# Fitting a minibinder to a DinB family protein

The target, a DinB family protein from Pseudomonadota: MRDLILENLKTRFAAYDDLALELDDTALDARIDVPKHKSLKEHLWCVVGARESYAKALKAGAWQGFACSMTALSTDDFKTALKSSAVGVVNTANAVQDWTEEHDRLLATLSEHEVMHEGQIIRHVYAVNGGLPPSWKWA

The starting minibinder, 78 residues long: RNFIDMLEDIFQDDDLFEEYRDALGSEEDGRELRRLFEAVRAALRRARENPDLVQAAQDALAEFSVFLKSRGLKGPFQ

Predicted complex (target, then binder):
């Protein structure tokens, strides 16, 4: 199922790139006073970190824990990191020679993680009276 | 805000530890959870004061996330 799941992921990756093109640092930091609220900065840091962590897991054939390489968190940093982390997933997945059912589970779980954050981001953006790119028309 | 600030806010959430502990079914898992959670907090504090320790904070976070997954729990990043 490698190629099918990667095609779904590429759609998610393109959507996050579209979102990043519409951000500025004010939008990244915006918060609302709701328990356990995450800003766009927090969501996107997690998205980049998950891509990097699942790429590492694909290479190892098993989950190796979460880590994110980003230390600077500006709009420009996120534009770059979203693109490079997406390339990292695709290249790592294509480099695996002995693709197993566990690799399918890892890649599918990354896809679920992408969509779960999209759902929360939609609620956040509407709560701060923002708009979303056309590629985000889920609701 | 840099990523140390962001992670410290997450790991300073008083309810986060309790939610994980309530999801775990044993005192032994609760003790290991406490150890790993506090290790992340301490590593983040040290990395704030010394950027050369950022990798150690990442390593502590990774170990915490391995423990959570081994118990069927999702990390705080979801």
């Amino acid at each position: 199922m490698r190629d099918l799941i990667l095609e779904n992921l590429k759609t998610r990756f393109a959507a996050y790139d579209d979102l990043a093109l519409e951000l500025d640092d004010t939008a990244l930091d915006a918060r609302i006073d709701v328990p356990k609220h995450k800003s766009l900065k927090e969501h996107l840091w997690c998205v980049v970190g998950a891509r990097e962590s699942y790429a590492k897991a694909l290479k190892a054939g098993a989950w190796q824990g979460f880590a994110c390489s980003m230390t600077a968190l500006s709009t420009d940093d996120f534009k770059t990191a979203l693109k490079s982390s997406a390339v990292g997933v695709v290249n790592t997945a294509n480099a695996v020679q002995d693709w197993t059912e566990e690799h399918d589970r890892l890649l599918a779980t990354l896809s679920e993680h992408e969509v779960m954050h999209e759902g929360q981001i939609i609620r956040h953006v509407y709560a701060v009276n923002g708009g979303l790119p056309p590629s985000w028309k889920w609701a | 805000r840099n990523f140390i600030d962001m992670l410290e806010d997450i790991f300073q959430d008083d309810d986060l530890f309790e939610e994980y502990r309530d999801a775990l079914g044993s005192e032994e898992d609760g003790r290991e959870l406490r150890r790993l959670f506090e290790a992340v907090r301490a590593a983040l504090r040290r990395a704030r004061e010394n950027p050369d320790l950022v990798q150690a904070a990442q390593d502590a976070l990774a170990e915490f996330s391995v423990f959570l997954k081994s118990r069927g729990l999702k990390g705080p990043f979801q």

The target site includes helical residues such as E42, W45 and H113, the loop lysines K36 and K38, and a loop stretch from W63 to L73. All structures and binding changes here are computational predictions, not experimental observations. Each mutant is made from and compared with the current lead, the best binder so far.

## The binder's ends and nearby helices

Binder E19 forms a salt bridge with target K36, P76's backbone hydrogen-bonds to target K38, and Q78 grazes target H113 and M116. Would E19D, P76E and Q78R make a stronger or weaker candidate?

Prediction: Weaker, with no reliable placement on the target. Shortening the acid or losing proline's rigidity could contribute.

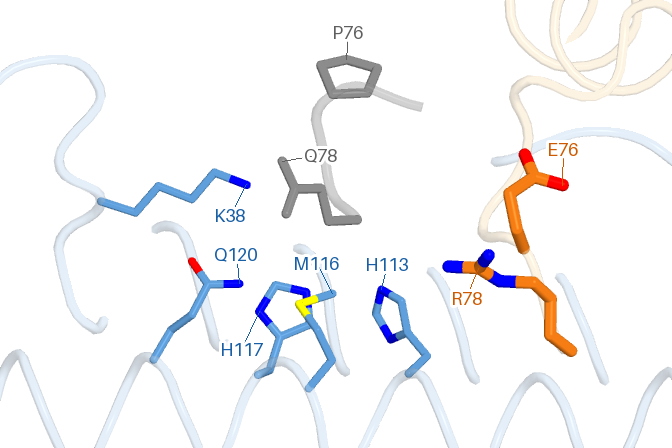
Q78R and P76E overlaid on the earlier pose near target K38 and H113, with old side chains gray, new ones orange and target residues blue. Each close-up shows one of several predicted models, with close polar atoms joined by dashes; the text goes by what most predictions agree on, which may be fewer bonds.

Binder N2 brushes target T71 and L73, while F3 rests against target W45 and T71. Could N2Y and F3Y, with E19K at the salt bridge, boost binding?

Prediction: No, binding likely falls, and the pose is uncertain. The new lysine may repel target K36.

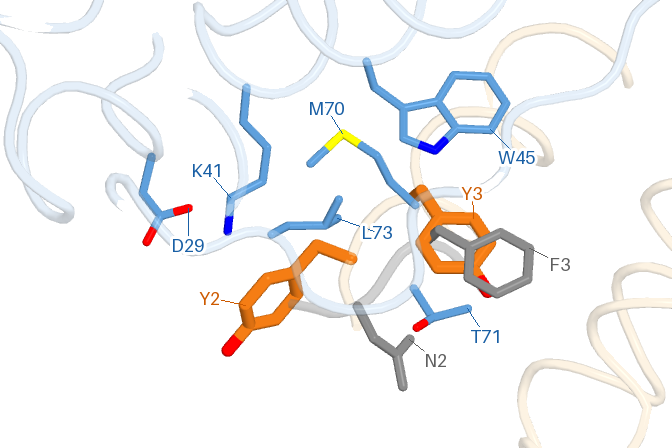
N2Y and F3Y near target W45, T71 and L73.

Binder F3, L7 and F77 all touch target W45, and F77 also meets target C46 and F66. Do F3Y, L7R and F77N render the binder less effective?

Prediction: Yes, less effective, with no dependable pose. Polar replacements probably suit this hydrophobic surface poorly.

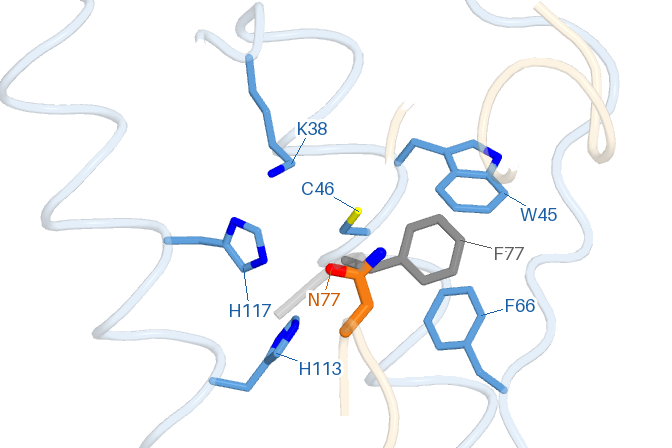
F77N near target W45, C46 and F66.

Binder Q58 hydrogen-bonds to target C68's backbone, and K69 lies against target W63. Do Q58E and K69D, together with F77Y, sacrifice binding strength?

Prediction: Yes, strength is sacrificed. The geometry is too uncertain to separate the added acids from the tyrosine hydroxyl as causes.

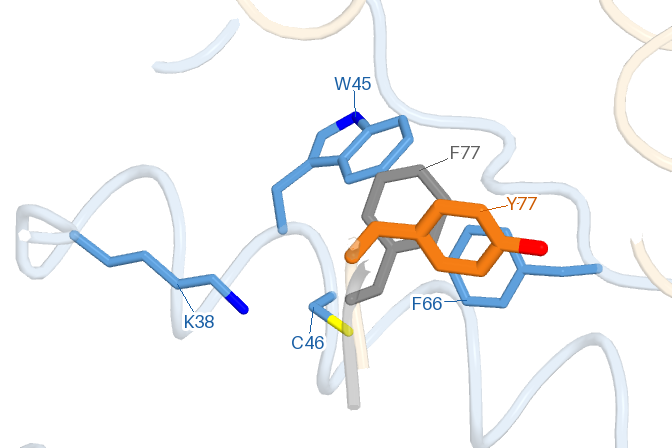
F77Y beside target W45, C46 and F66.

Binder F3 sets a bulky ring against target W45 and T71. Should F3A go into the affinity-maturation round?

Prediction: Yes; it seems to boost binding, and this mutant becomes the current lead. A3 keeps both contacts, adds target L73 and forms a backbone-to-backbone hydrogen bond with target T71. Its small methyl group probably lets the chains approach more closely. Elsewhere, the bond to target K38 passes from binder P76 to Q78.

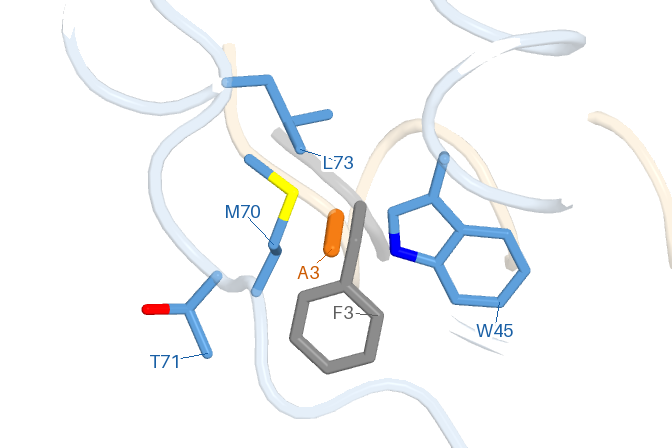
F3A beside target W45, T71 and L73.

Binder A3 now sits by target T71, K69 contacts target W63, and K74 skims target M116. Would A3M, K69R and K74L give a stronger or weaker candidate?

Prediction: Much weaker, and the model cannot place it reliably. Methionine may crowd the spot where alanine fits.

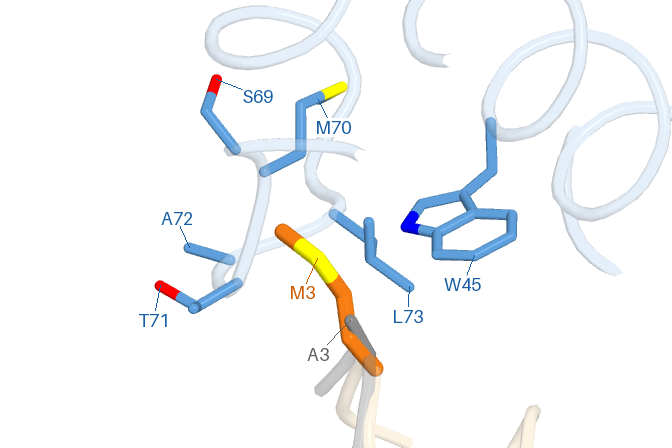
A3M overlaid on the earlier pose near target W45, T71 and L73.

Binder N2, next to A3, lightly touches target T71 and L73, while D13 has no lasting contact. Could N2S, A3F and D13N boost binding?

Prediction: No, they likely reduce it, leaving the pose unresolved. Restoring phenylalanine plausibly undoes alanine's advantage.

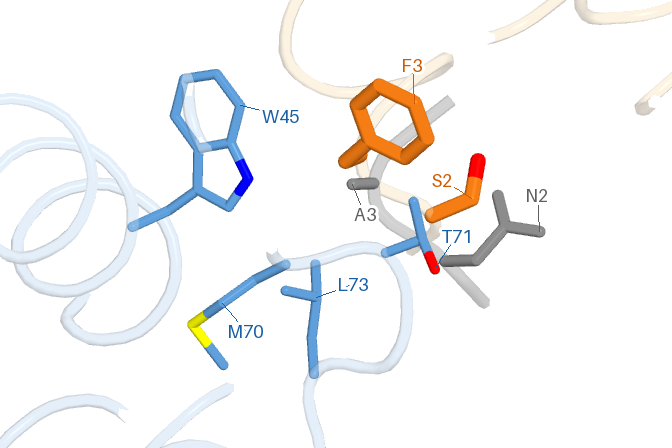
A3F and N2S near target W45, T71 and L73.

## Helix 4 and the tail

Binder N2 grazes target T71, V66 grazes target W63 through G65, and Q78 contacts target K38 and H113. Do N2H, V66Y and Q78D make the binder less effective?

Prediction: Yes, less effective. Without a trustworthy pose, contacts cannot explain why.

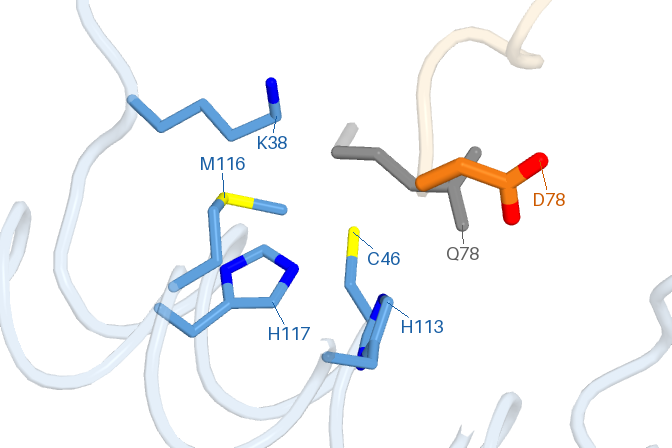
Q78D near target K38, H113 and H117.

Binder Q58 bonds to target C68's backbone, R1 and K74 just reach target L73 and M116 respectively, and E8 has no steady partner. Do R1Q, E8M, Q58R and K74R sacrifice strength?

Prediction: No, strength improves, and all four enter the current lead. R58 hydrogen-bonds to target T71 and the backbones of target C68 and S69, while binder N2 settles against target T71. Arginine's reach and multiple donors suit an exposed loop, making it the likeliest contributor, though it is not tested alone.

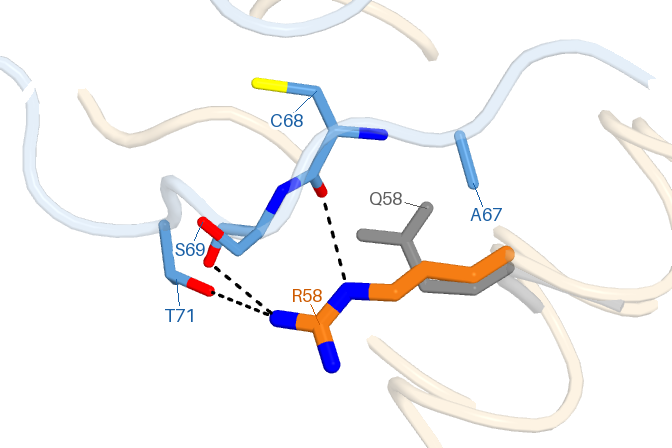
Q58R beside target C68, S69 and T71.

Binder V66 still only skims the target loop, K69 rests on target W63, and Q78 on target H113. Should V66L, K69H and Q78D go forward?

Prediction: Yes; they seem to boost binding greatly, and all three join the current lead. Each contacts target W63, L66 also meets target Q64, and D78's backbone bonds to target Y54. Binder S65 gains a hydrogen bond to target W63, and F77's backbone one to target H113.

Surrounding the tryptophan may explain the gain. Q78D also appears in an earlier losing mutant, so a mutation cannot be judged from one combination.

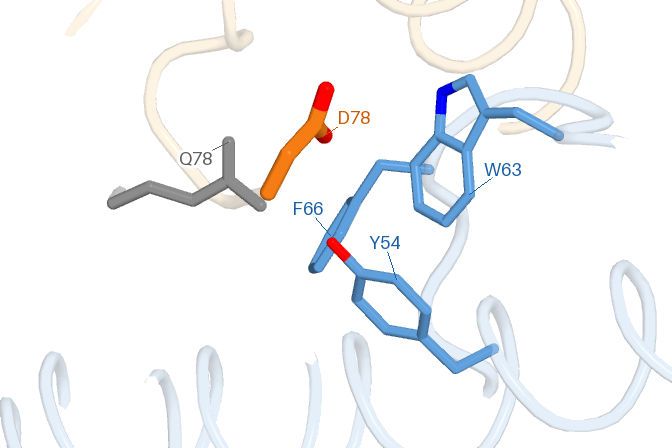
Q78D near target Y54, W63 and F66, with the old binder overlaid on the new pose.

## Along the target's loop and W45

Binder A3 and R58 bond to the target loop, E19 pairs with target K36, and H69 touches target W63. Would A3M, E19Q, R58D and H69Y make a stronger or weaker candidate?

Prediction: Much weaker. The salt bridge and the hydrogen bonds from binder positions 3 and 58 disappear, probably outweighing Y69's new bond to target E102.

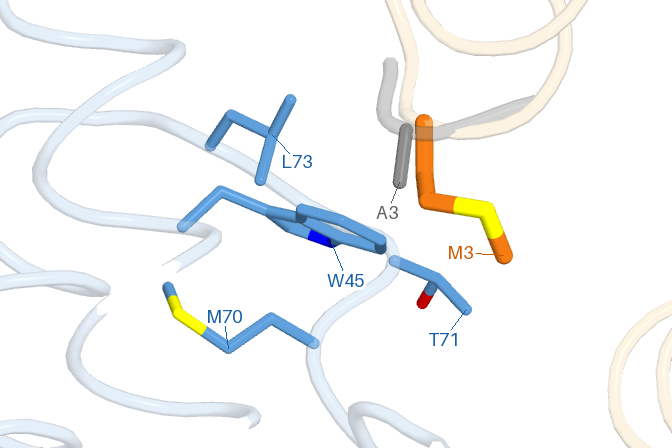
A3M beside target W45, T71 and L73.

Binder L7, L61 and A62 lie against target W45, F66 and G65 respectively. Could L7T, L61N and A62E boost binding?

Prediction: No, they likely reduce it. N61 bonds to target F66's backbone and E62 pairs with target K56, but binder D78 loses its bond to target Y54. The new polar contacts may not repay the loss of two hydrophobic leucines.

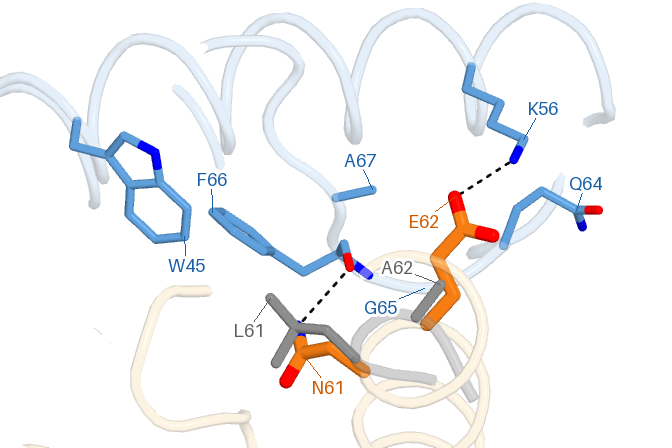
A62E and L61N near target K56, G65 and F66.

Binder M6 nestles against target E42 and W45. Does M6K render the binder less effective?

Prediction: Yes, far less effective, with no credible pose. Although lysine might pair with target E42, this spot probably needs methionine's uncharged packing against the tryptophan.

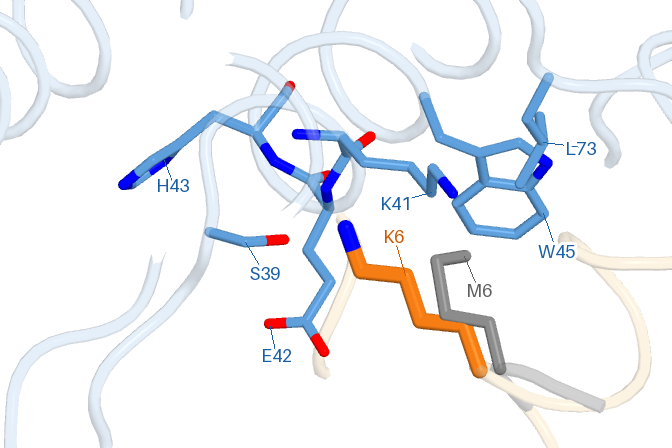
M6K overlaid on the earlier pose near target K41, E42 and W45.

While binder M6 covers target W45, its R58, A62 and L66 line the target loop. Do M6V, R58L, A62E and L66Y sacrifice strength?

Prediction: Yes, a great deal, and placement becomes unreliable. Valine lacks methionine's reach and leucine lacks arginine's donors, so both regions may suffer.

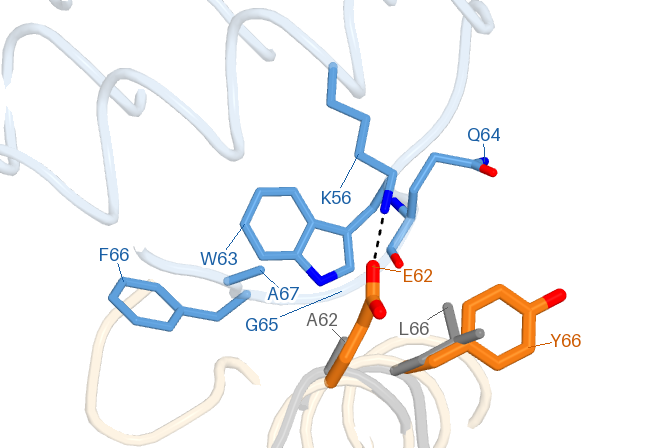
L66Y and A62E near target K56, W63 and G65.

Binder N2 touches target T71, D13 grazes target K36, A62 bonds backbone to backbone with target F66, and L66 meets target W63 and Q64. Should N2Y, D13R, A62I and L66K go forward?

Prediction: No; they seem to undermine binding severely. I62 loses the backbone bond, K66 leaves target W63, and Y2 shifts to target L73. Binder A3 and R58 also lose contacts, suggesting that added bulk displaces the helices.

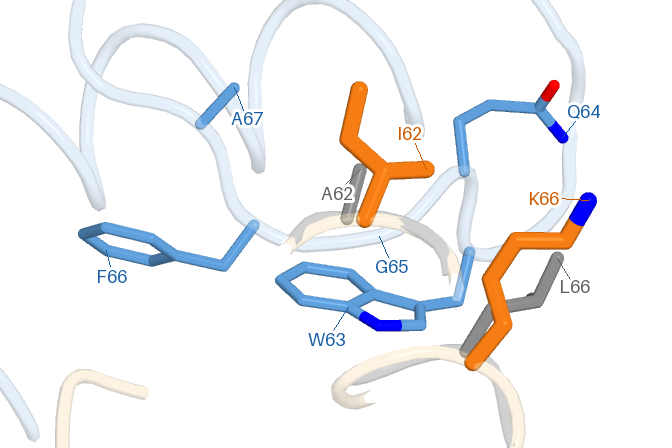
A62I and L66K beside target W63, Q64 and A67.

Binder L7 and L61 cover target W45 and F66, and E19 pairs with target K36. Would L7I, E19A and L61S give a stronger or weaker candidate?

Prediction: Weaker, it seems. I7 retains its contact, but the salt bridge goes, and S61 trades packing on target F66 for a bond to its backbone. Either loss could be responsible.

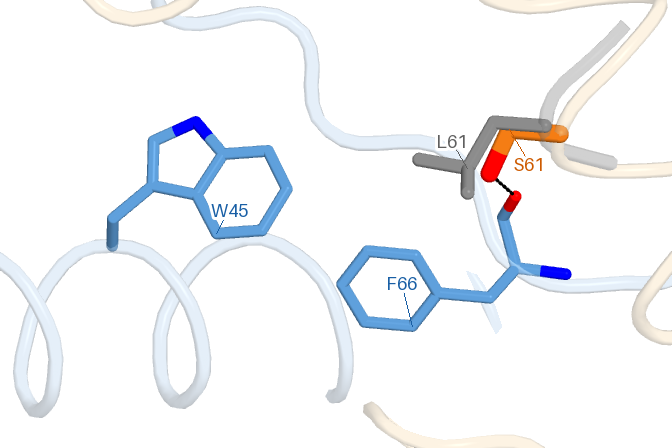
L61S near target W45 and F66.

## Helix 1 and the C-terminal loop

Binder A3 and L7 touch target W45, E19 reaches target K36, and R74 skims target Y54, T109, E112 and H113. Could A3L, L7F, E19D and R74L boost binding?

Prediction: No, binding likely drops sharply, and no clear pose emerges. Two larger side chains may overcrowd target W45.

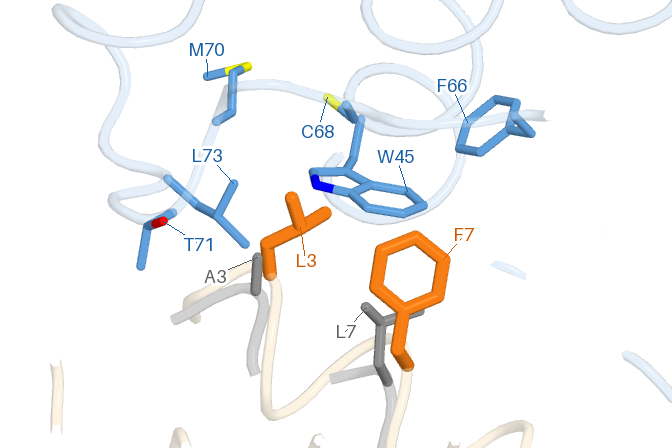
A3L and L7F overlaid on the earlier pose near target W45, F66 and T71.

Binder R74 makes only those glancing contacts. Does R74K alone render the binder less effective?

Prediction: No, about equally effective, so the current lead stays. K74 still brushes target Y54 and T109, suggesting that this peripheral position accepts either basic residue.

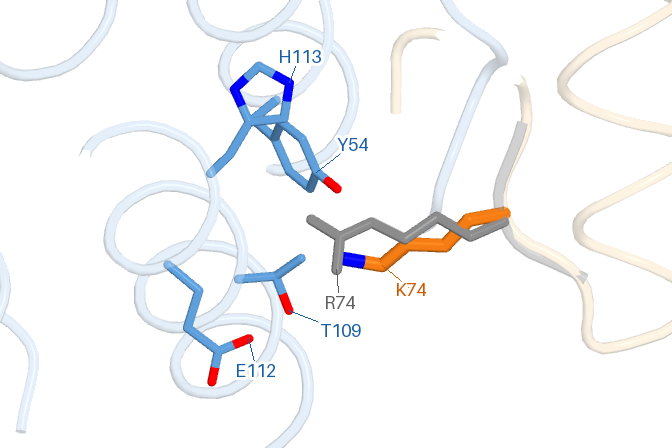
R74K near target Y54, T109, E112 and H113.

Binder S65 hydrogen-bonds to target W63 and F66, R74 sits at the edge, and D78 contacts target Y54 and W63. Do S65Q, R74L and D78Y sacrifice strength?

Prediction: Yes, heavily. Q65 keeps both bonds, but L74 has no lasting contact, Y78 moves to target K38, H113 and M116, and binder L61 leaves target F66. A redirected tail and a larger residue at position 65 may both disturb the fit.

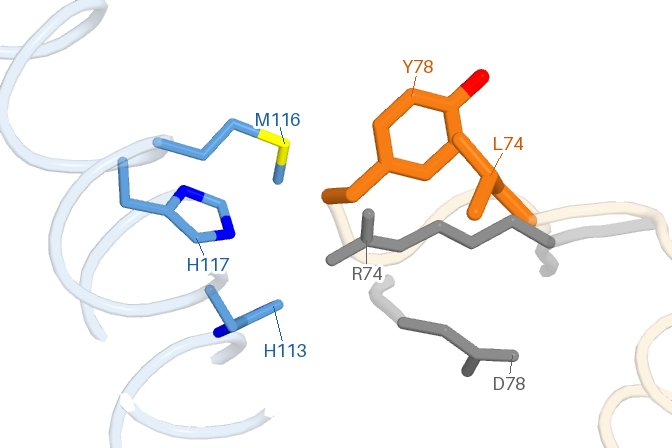
D78Y and R74L near target H113, M116 and H117, with the old binder overlaid on the new pose.

## The whole interface

The best design carries R1Q, F3A, E8M, Q58R, V66L, K69H, K74R and Q78D. It is predicted to bind far better than the start, through a confidently modelled interface.

Its sequence: QNAIDMLMDIFQDDDLFEEYRDALGSEEDGRELRRLFEAVRAALRRARENPDLVQAARDALAEFSLFLHSRGLRGPFD

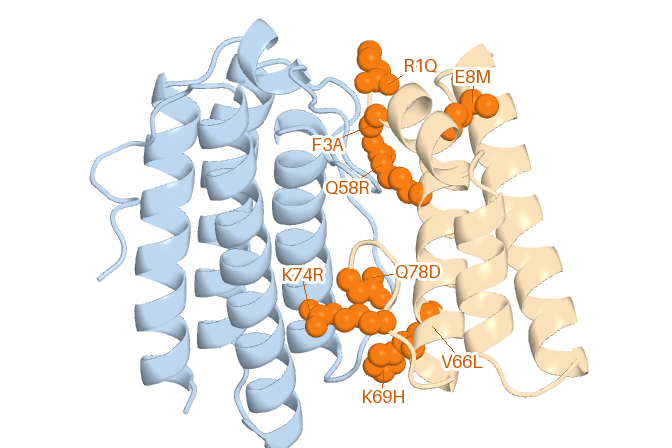
The final complex, with the target pale blue, the binder pale orange and mutated side chains as orange spheres.

Around target W45, the predictions favor a small alanine at binder position 3, methionine at 6, and hydrophobic L7 and F77. Only the first two preferences rest on single mutations.

Along the target loop, they favor a long hydrogen-bond donor at binder position 58, leucine at 61, and small residues at 62 and 65. Binder L66, H69 and D78 gather around target W63, while E19 supplies an acid for target K36.

The predictions argue against bulk at binder position 3 and lysine at 6. More tentatively, they discourage enlarging position 62, placing tyrosine at 78, or trading hydrophobic packing for extra polar contacts.